A minibinder against Chlamydia biotin synthetase

A tyrosine on an exposed strand near the N-terminus marked the middle of this site on Chlamydia biotin synthetase, with leucines and charged residues from a neighbouring helix close by. Every structure and outcome described here was computed rather than measured, so all statements about binding are predictions.

Target sequence: MKVIYYEVAKTPSTNTEAKRLMHLWDPYALTVVTTKHQTAGKGKFGKSWKSSPKDLLATFCFFLKVQDLDLSQLFRLGTEAVLMLTQELHIKASIKWPNDVLVHNKKLCGVLCETLPSQRHLGVALGIGINVNTPKEILDAIDQPAISLQAILGEEVDVGGLLEKLTTQIIQILRVHIADMLATQTDFRKI

Starting binder, 64 residues: MEVIRVVYPGGGYEKLKMYVKLAVRNEATKEQLKKGLKAAKKLYKKIPSKENKELIKYFEKKLK

A model of the two together, with the target as the first chain:
């Protein structure tokens, strides 16, 4: 599977930017929208997502040909990918259903999945925010106990390298668990 | 696995993004690849990042 990363310097959120770029999404390539600066970061239930330039902020964009997929299954794709990533780092993590990943009972990651209608397909914007090298003052401003990978590991983490690993886990989950639901380029050519 | 990266300022470069998509799909014409290269050089002048330099090289390779 090919990957196209679109990094925008500043955006309200990666989900917002991903939706704006929907005409560029490709069934044969995973489109990944990233930024170092969100001005209006979104969480579930109308909550905000606070972040820094040293964090991972990405929206994974793909199409499904299945109309009946439950949103909880899509949130699970995101949280499971992050769990696999934490396992690679030898970090014990847990899911706070439906959309949070915790370490030591503190929030490490939030997932926000949004769906978009597209004729015969369902567009998915799978937003993932990870506290990677989050400054303490930002962690302390989060409305619940929060932790970063840097705090857990005792050293600064390469955000770009982490994004590549996370992208690999997303691709693996897409291919193994929902491959028959993924739209293909052939379906889009008929439109 | 082919991986392409584009760094842009916050809006614009919509034609470049389309040329990248076509090039990744091996569906770009020679003319579209030339337009993509020109646009990638403009983006690099605005944002002289490693990613945008590699994007120029990507289009140059596709044109060979």
């Amino acid at each position: 599977m090919k990957v196209i990363y679109y990094e925008v310097a500043k955006t309200p959120s990666t989900n917002t930017e991903a939706k704006r770029l929907m005409h560029l999404w490709d069934p044969y390539a995973l489109t990944v929208v990233t930024t170092k600066h969100q001005t209006a970061g979104k969480g579930k239930f109308g909550k905000s997502w606070k972040s820094s330039p040293k964090d991972l902020l990405a929206t994974f964009c793909f199409f499904l040909k299945v109309q009946d997929l439950d949103l909880s299954q899509l949130f699970r794709l995101g949280t499971e990918a992050v769990l696999m990533l934490t396992q690679e780092l030898h970090i014990k993590a847990s899911i706070k259903w439906p959309n949070d990943v915790l370490v030591h009972n503190k929030k490490l990651c939030g997932v926000l999945c949004e769906t978009l209608p597209s004729q015969r397909h369902l567009g998915v914007a799978l937003g993932i925010g990870i506290n990677v090298n989050t400054p303490k003052e930002i962690l302390d401003a989060i409305d619940q106990p929060a932790i970063s990978l840097q705090a857990i590991l005792g050293e600064e983490v390469d955000v770009g390298g982490l994004l590549e690993k996370l992208t690999t886990q997303i691709i693996q989950i897409l291919r193994v668990h929902i491959a028959d639901m993924l739209a293909t380029q052939t379906d889009f050519r008929k439109i | 696995m082919e991986v392409i990266r584009v760094v842009y300022p916050g809006g614009g470069y919509e034609k470049l993004k389309m040329y990248v998509k076509l090039a990744v799909r091996n569906e770009a014409t020679k003319e579209q690849l030339k337009k993509g290269l020109k646009a990638a050089k403009k983006l690099y002048k605005k944002i002289p990042s490693k990613e945008n330099k590699e994007l120029i090289k990507y289009f140059e390779k596709k044109l060979k």

The binder began with its first strand paired along target V3 to A9, passing that tyrosine, Y6. Its first helix lay across target R20, L21, L24 and D26. All substitutions were made in the binder, and each mutant was built on and compared with the working design, the best found up to that point.

With E2S+I4M, the modelled interaction became much weaker. Binder E2 had rested against target K2, and the backbones of binder E2 and I4 had hydrogen-bonded to the target strand at V3 and Y5. The mutant could not be placed reliably, so neither substitution could be singled out, and the starting design stayed.

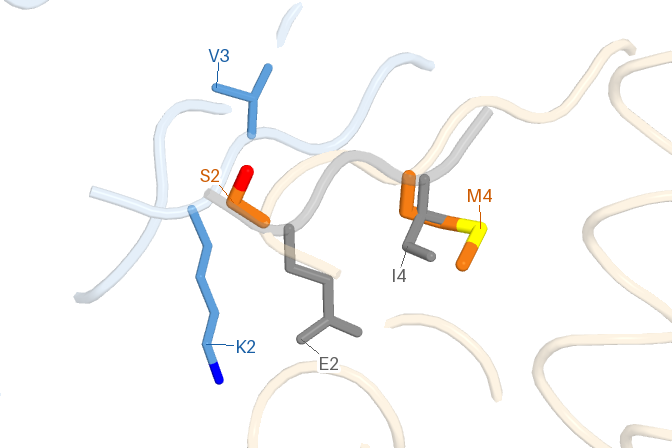
E2S+I4M beside target K2 and V3, with old side chains in gray, new ones in orange and target residues in blue. Each close-up shows one of several predicted models, with close polar atoms joined by dashes; only those that persist from model to model count as bonds in the text.

G11P+K21A made the modelled interaction much stronger and became the working design. Binder K21 had lain over target L24 and D26 and hydrogen-bonded to the backbone of H23 and W25. Alanine only grazed that surface, while binder R25 took up a bond to the target W25 backbone. Proline, like the glycine before it, just brushed target R20. The contacts did not readily explain the gain, though a stiffer loop or a helix freed of a bulky lysine might have contributed.

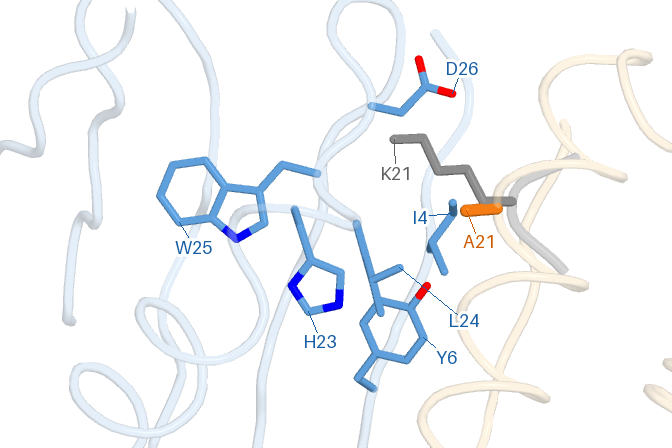
K21A with target Y6, H23, L24, W25 and D26.

G10L+V24Y weakened the modelled interaction greatly. Binder V24 had fitted against target K2 and I4. Tyrosine reached further, to target D26 and A29, and exchanged the hydrogen bond to K2 for one to the V3 backbone, while the new leucine leaned on target K10. Added contact was therefore no guarantee of improvement: the ring may have been too large, or the loop may have needed glycine's flexibility.

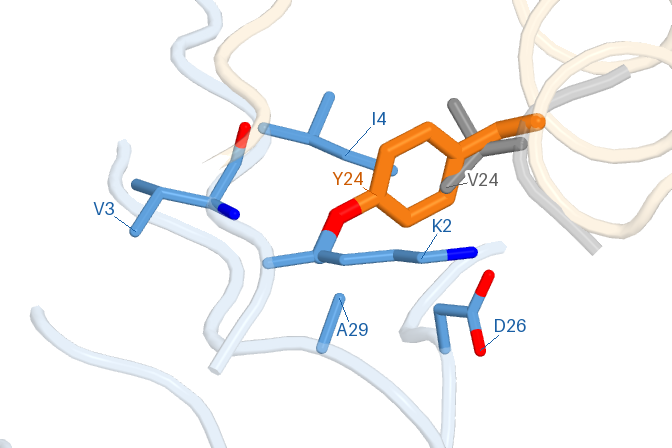
V24Y with target K2, V3, I4, D26 and A29.

For M1I+I4F, the modelled interaction was far weaker. Isoleucine still touched target V3 but no longer target M1. Phenylalanine kept the strand's hydrogen bonds and added contact with target I4. Further along, however, binder V6 lost its packing on target Y6, and binder Y8 lost its packing on E7 and V8, suggesting that the ring had pushed the paired strands out of close fit.

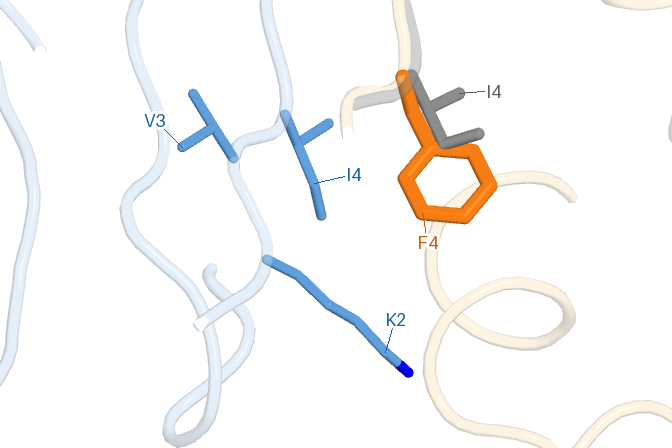
I4F with target K2, V3 and I4.

E2R+E14L left a much weaker modelled interaction and no dependable docking position. In the working design, binder E2 formed a salt bridge with target K2, and binder E14 formed one with target R20. The mutant put a positive charge in place of the first and a hydrocarbon in place of the second, plausibly spoiling the charge match in both regions.

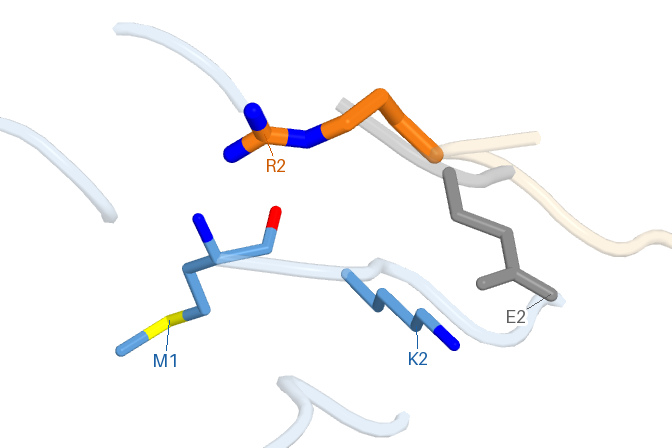
E2R with target M1 and K2.

Under M18N+R25H, the modelled interaction weakened. Asparagine lay against target L24, which methionine had hardly reached. Histidine hydrogen-bonded to target D26, but lacked arginine's salt bridge to it and its bond to the W25 backbone. Giving up that charge pair may have mattered, although the two substitutions were not separated.

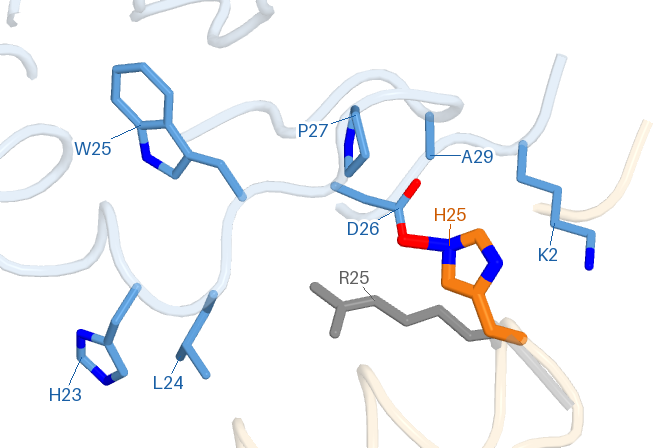
R25H with target L24, W25, D26 and their neighbours.

I4F+Y8A produced a far weaker modelled interaction, without a trustworthy arrangement of the two chains. Binder Y8 had spread across target Y6, E7, V8 and E17 and hydrogen-bonded to E17, a reach impossible for alanine. Yet I4F had already appeared in a much weaker mutant, so the loss could not be assigned to the missing ring alone.

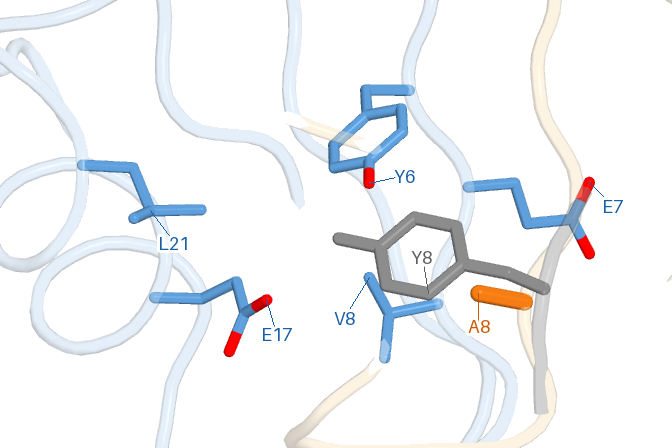
Y8A with target Y6, E7, V8, E17 and L21.

The modelled interaction of P11D+E14S was much weaker. The salt bridge to target R20 changed hands: the new aspartate made it, while serine at binder position 14 held no lasting contact. Binder V6 and Y8 also lost some packing on the target strand. An acid in the loop apparently could not stand in for one on the helix, or else removing proline carried its own cost.

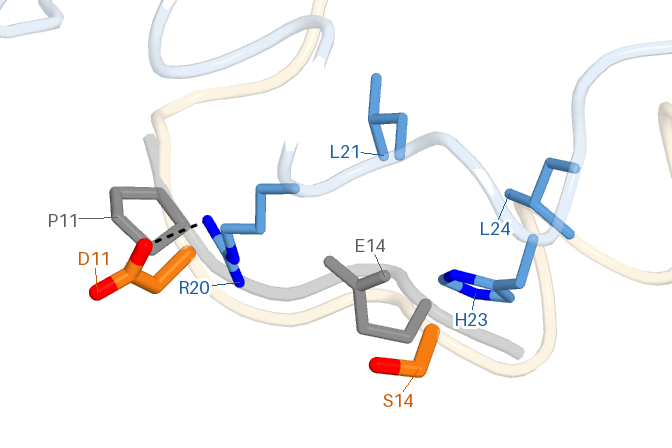
P11D+E14S with target R20, L21, H23 and L24.

P9L+P11W weakened the modelled interaction sharply, and no convincing complex emerged. The binder's prolines had only skimmed the target, P9 near V8 to K10 and P11 near R20. Their value may have lain in shaping the turn from strand to helix, which larger, less constrained residues could have disturbed.

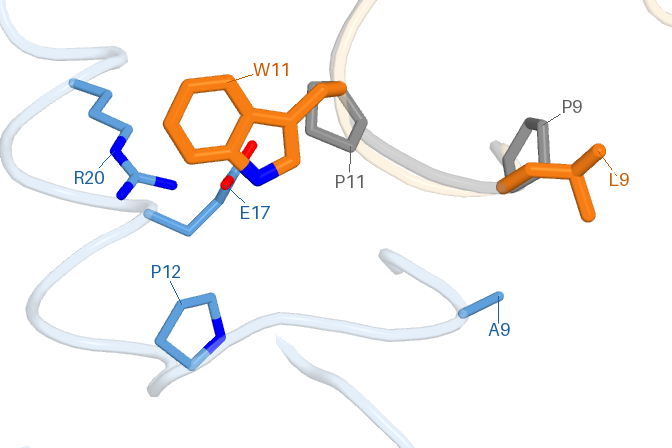
P9L+P11W with target A9, P12, E17 and R20.

With P9I+R25N, the modelled interaction again came out far weaker. Isoleucine settled against target A9, closer than proline had been. Asparagine offered target D26 a hydrogen bond, but gave up arginine's packing and salt bridge there, along with the bond to the W25 backbone. The short side chain, the altered turn, or both could have been responsible.

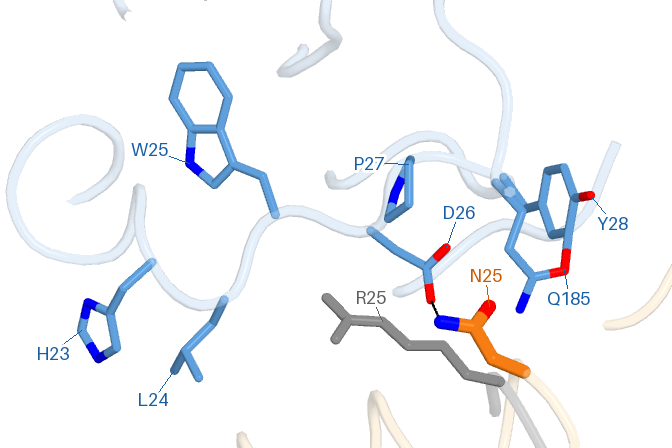
R25N with target L24, W25, D26 and nearby residues.

E2Q+P9K gave a much weaker modelled interaction despite modest changes in contact. Glutamine preserved the packing on target K2 and the backbone pairing with V3, but could not form the salt bridge. Lysine rested on target A9. All three replacements of binder P9 had now accompanied large losses, which hinted at a need for proline, though none was tested alone.

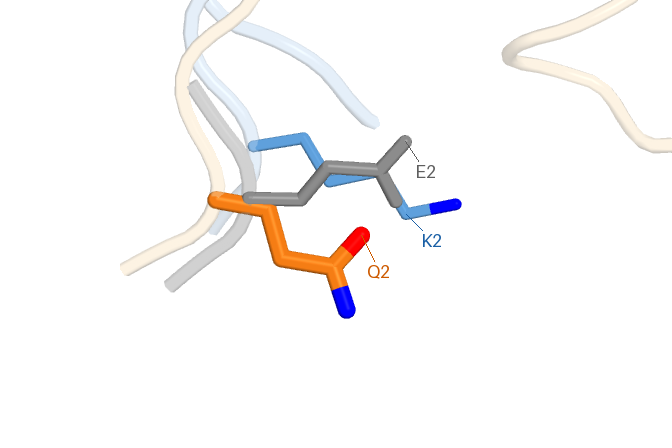
E2Q with target K2.

R5F+Y8F also made the modelled interaction far weaker. Phenylalanine at binder position 5 lay on target Y5 and E7 but forfeited arginine's salt bridge with E164. At position 8, removing the hydroxyl ended the hydrogen bond to target E17, and the ring kept its packing only on Y6. These acidic parts of the target seemed to need polar partners as well as cover.

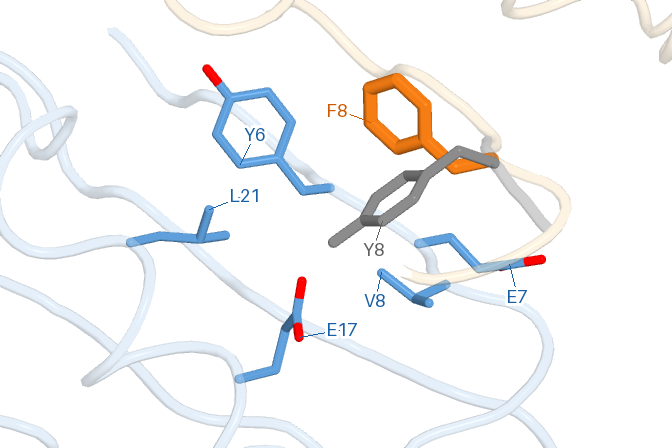
Y8F with target Y6, E7, V8, E17 and L21.

M1F+A21S left the modelled interaction essentially unchanged, and the working design was kept. Phenylalanine moved away from target M1 and V3 to lie on helix residues T168 and I171. Serine hydrogen-bonded to target D26, while binder R25 lost its bond to the W25 backbone. Position 21 thus appeared to accept a small polar residue as well as alanine.

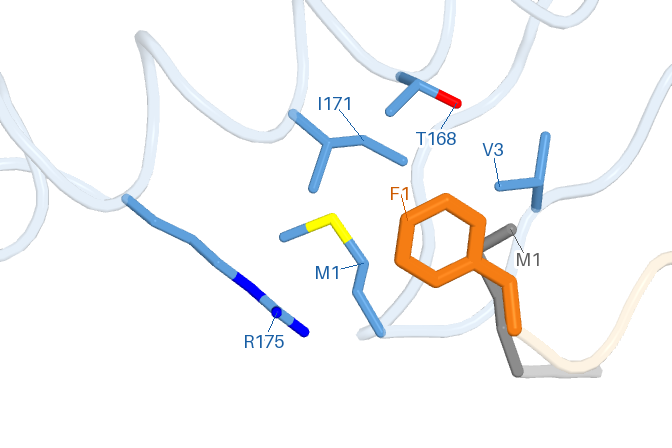
M1F with target M1, V3, T168, I171 and R175.

K17L+M18E strengthened the modelled interaction, and both substitutions were carried forward. Leucine covered the same target residues as lysine had, Y6, L21 and L24, but offered this hydrophobic patch an uncharged partner. Glutamate packed on target L24, and binder P11 drew closer to R20. Removing a positive charge and adding a negative one near target R20 may also have helped, but the share of each substitution remained unknown.

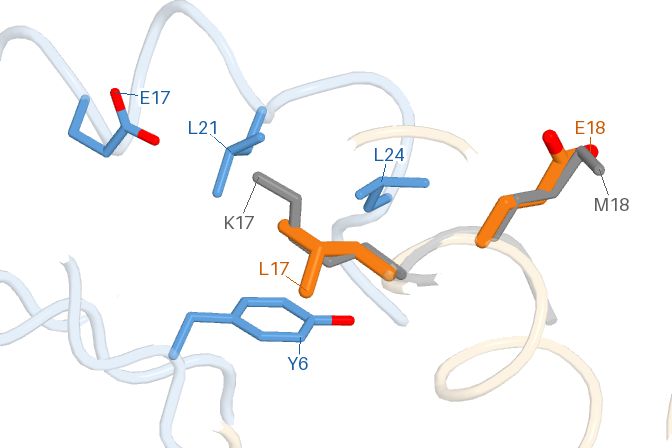
K17L+M18E with target Y6, E17, L21 and L24.

V6I+K46E made no appreciable difference to the modelled interaction and was not adopted. Isoleucine, branched like valine and similarly suited to a strand, kept the backbone bonds to target Y5 and E7 and the packing on Y6. Binder position 46 had no persistent contact with the target in either form.

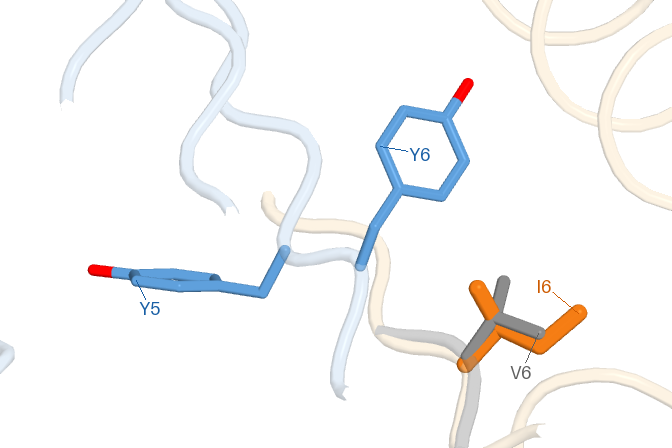
V6I with target Y5 and Y6.

For M1F+R25Y, the modelled interaction held about level, so the working design stood. Phenylalanine touched target V3 and I171. Binder R25 by now merely packed on target D26, and tyrosine extended that contact to I4 and A29 while hydrogen-bonding to the L24 backbone. Against this, binder E2 disengaged from the side chain of target K2, and binder E27 came near the like-charged D26. Gains and losses may have cancelled, and arginine was evidently not essential here.

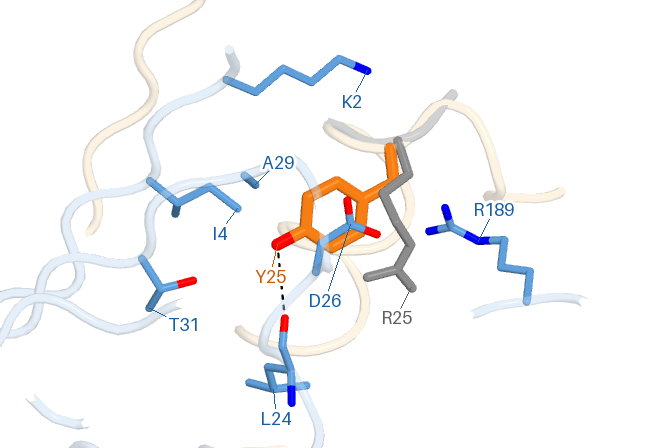
R25Y with target I4, L24, D26, A29 and surrounding residues.

V3E+Y8H resulted in a far weaker modelled interaction. Glutamate still lay on target Y5 but brought a negative charge close to E164. Histidine kept the backbone pairing and the contact with target V8, yet lost tyrosine's packing on Y6 and E7 and its hydrogen bond to E17. The salt bridge from binder E2 to target K2 disappeared too. Repulsion and the smaller ring were both plausible causes.

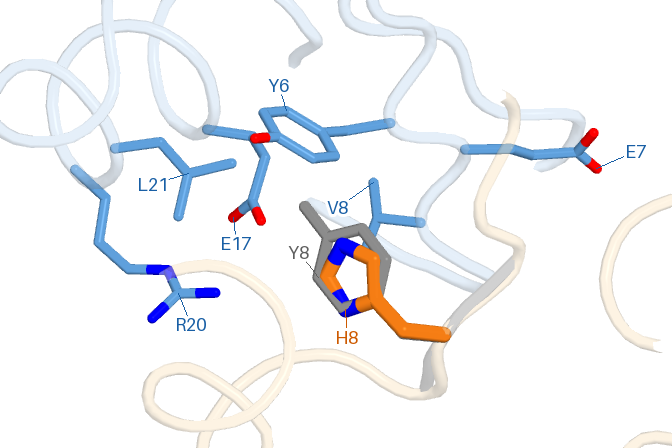
Y8H with target Y6, E7, V8, E17, R20 and L21.

After P11K+V24I, the modelled interaction was much as before, and neither substitution was retained. Lysine packed on target R20 as proline had, and isoleucine reproduced valine's contacts with target K2 and I4. Binder R25 gained bonds to the backbone of target L24 and W25, while binder E2 again lost its salt bridge. Neither that bridge nor the proline at position 11 appeared indispensable.

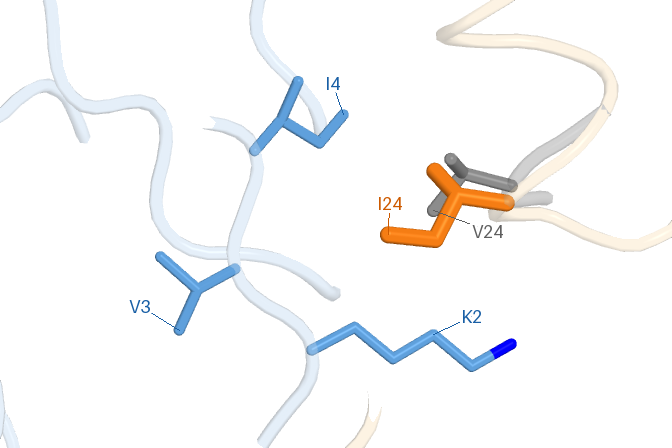
V24I with target K2, V3 and I4.

The best design overall carried G11P+K17L+M18E+K21A. Its modelled interaction was much stronger than that of the starting binder, and its interface was predicted with confidence.

Final binder: MEVIRVVYPGPGYEKLLEYVALAVRNEATKEQLKKGLKAAKKLYKKIPSKENKELIKYFEKKLK

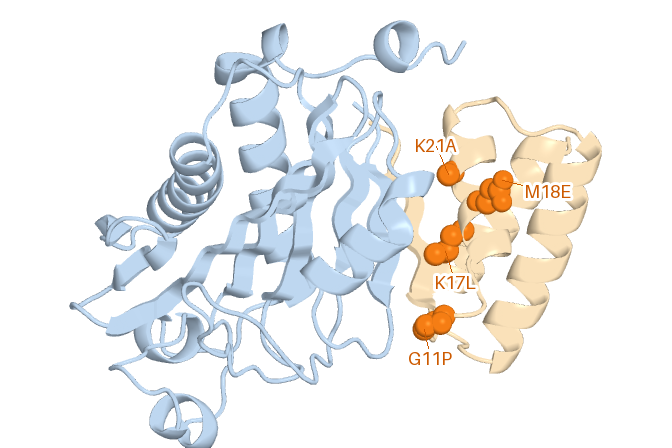
The whole final complex, with the target in pale blue, the binder in pale orange and side chains that differ from the start as orange spheres.

Because substitutions came in pairs, the preferences at single positions remained inferences. The predictions favored a binder strand paired with target V3 to A9, with isoleucine at binder position 4, valine or isoleucine at 6, and tyrosine at 8 to cover target Y6 and hydrogen-bond to E17. They favored binder R5 opposite target E164, E14 opposite R20 and, less certainly, E2 opposite K2, with P9 and G10 retained in the turn. On the binder helix, they favored leucine at 17 over target Y6, L21 and L24, together with glutamate at 18, a small residue at 21, valine or isoleucine at 24, and arginine or tyrosine at 25 near target D26. The changes to avoid, by the same predictions, were aromatic bulk at binder positions 4 and 24, an acid near target E164, shorter polar residues at 25, and any replacement of binder Y8, P9 or E14.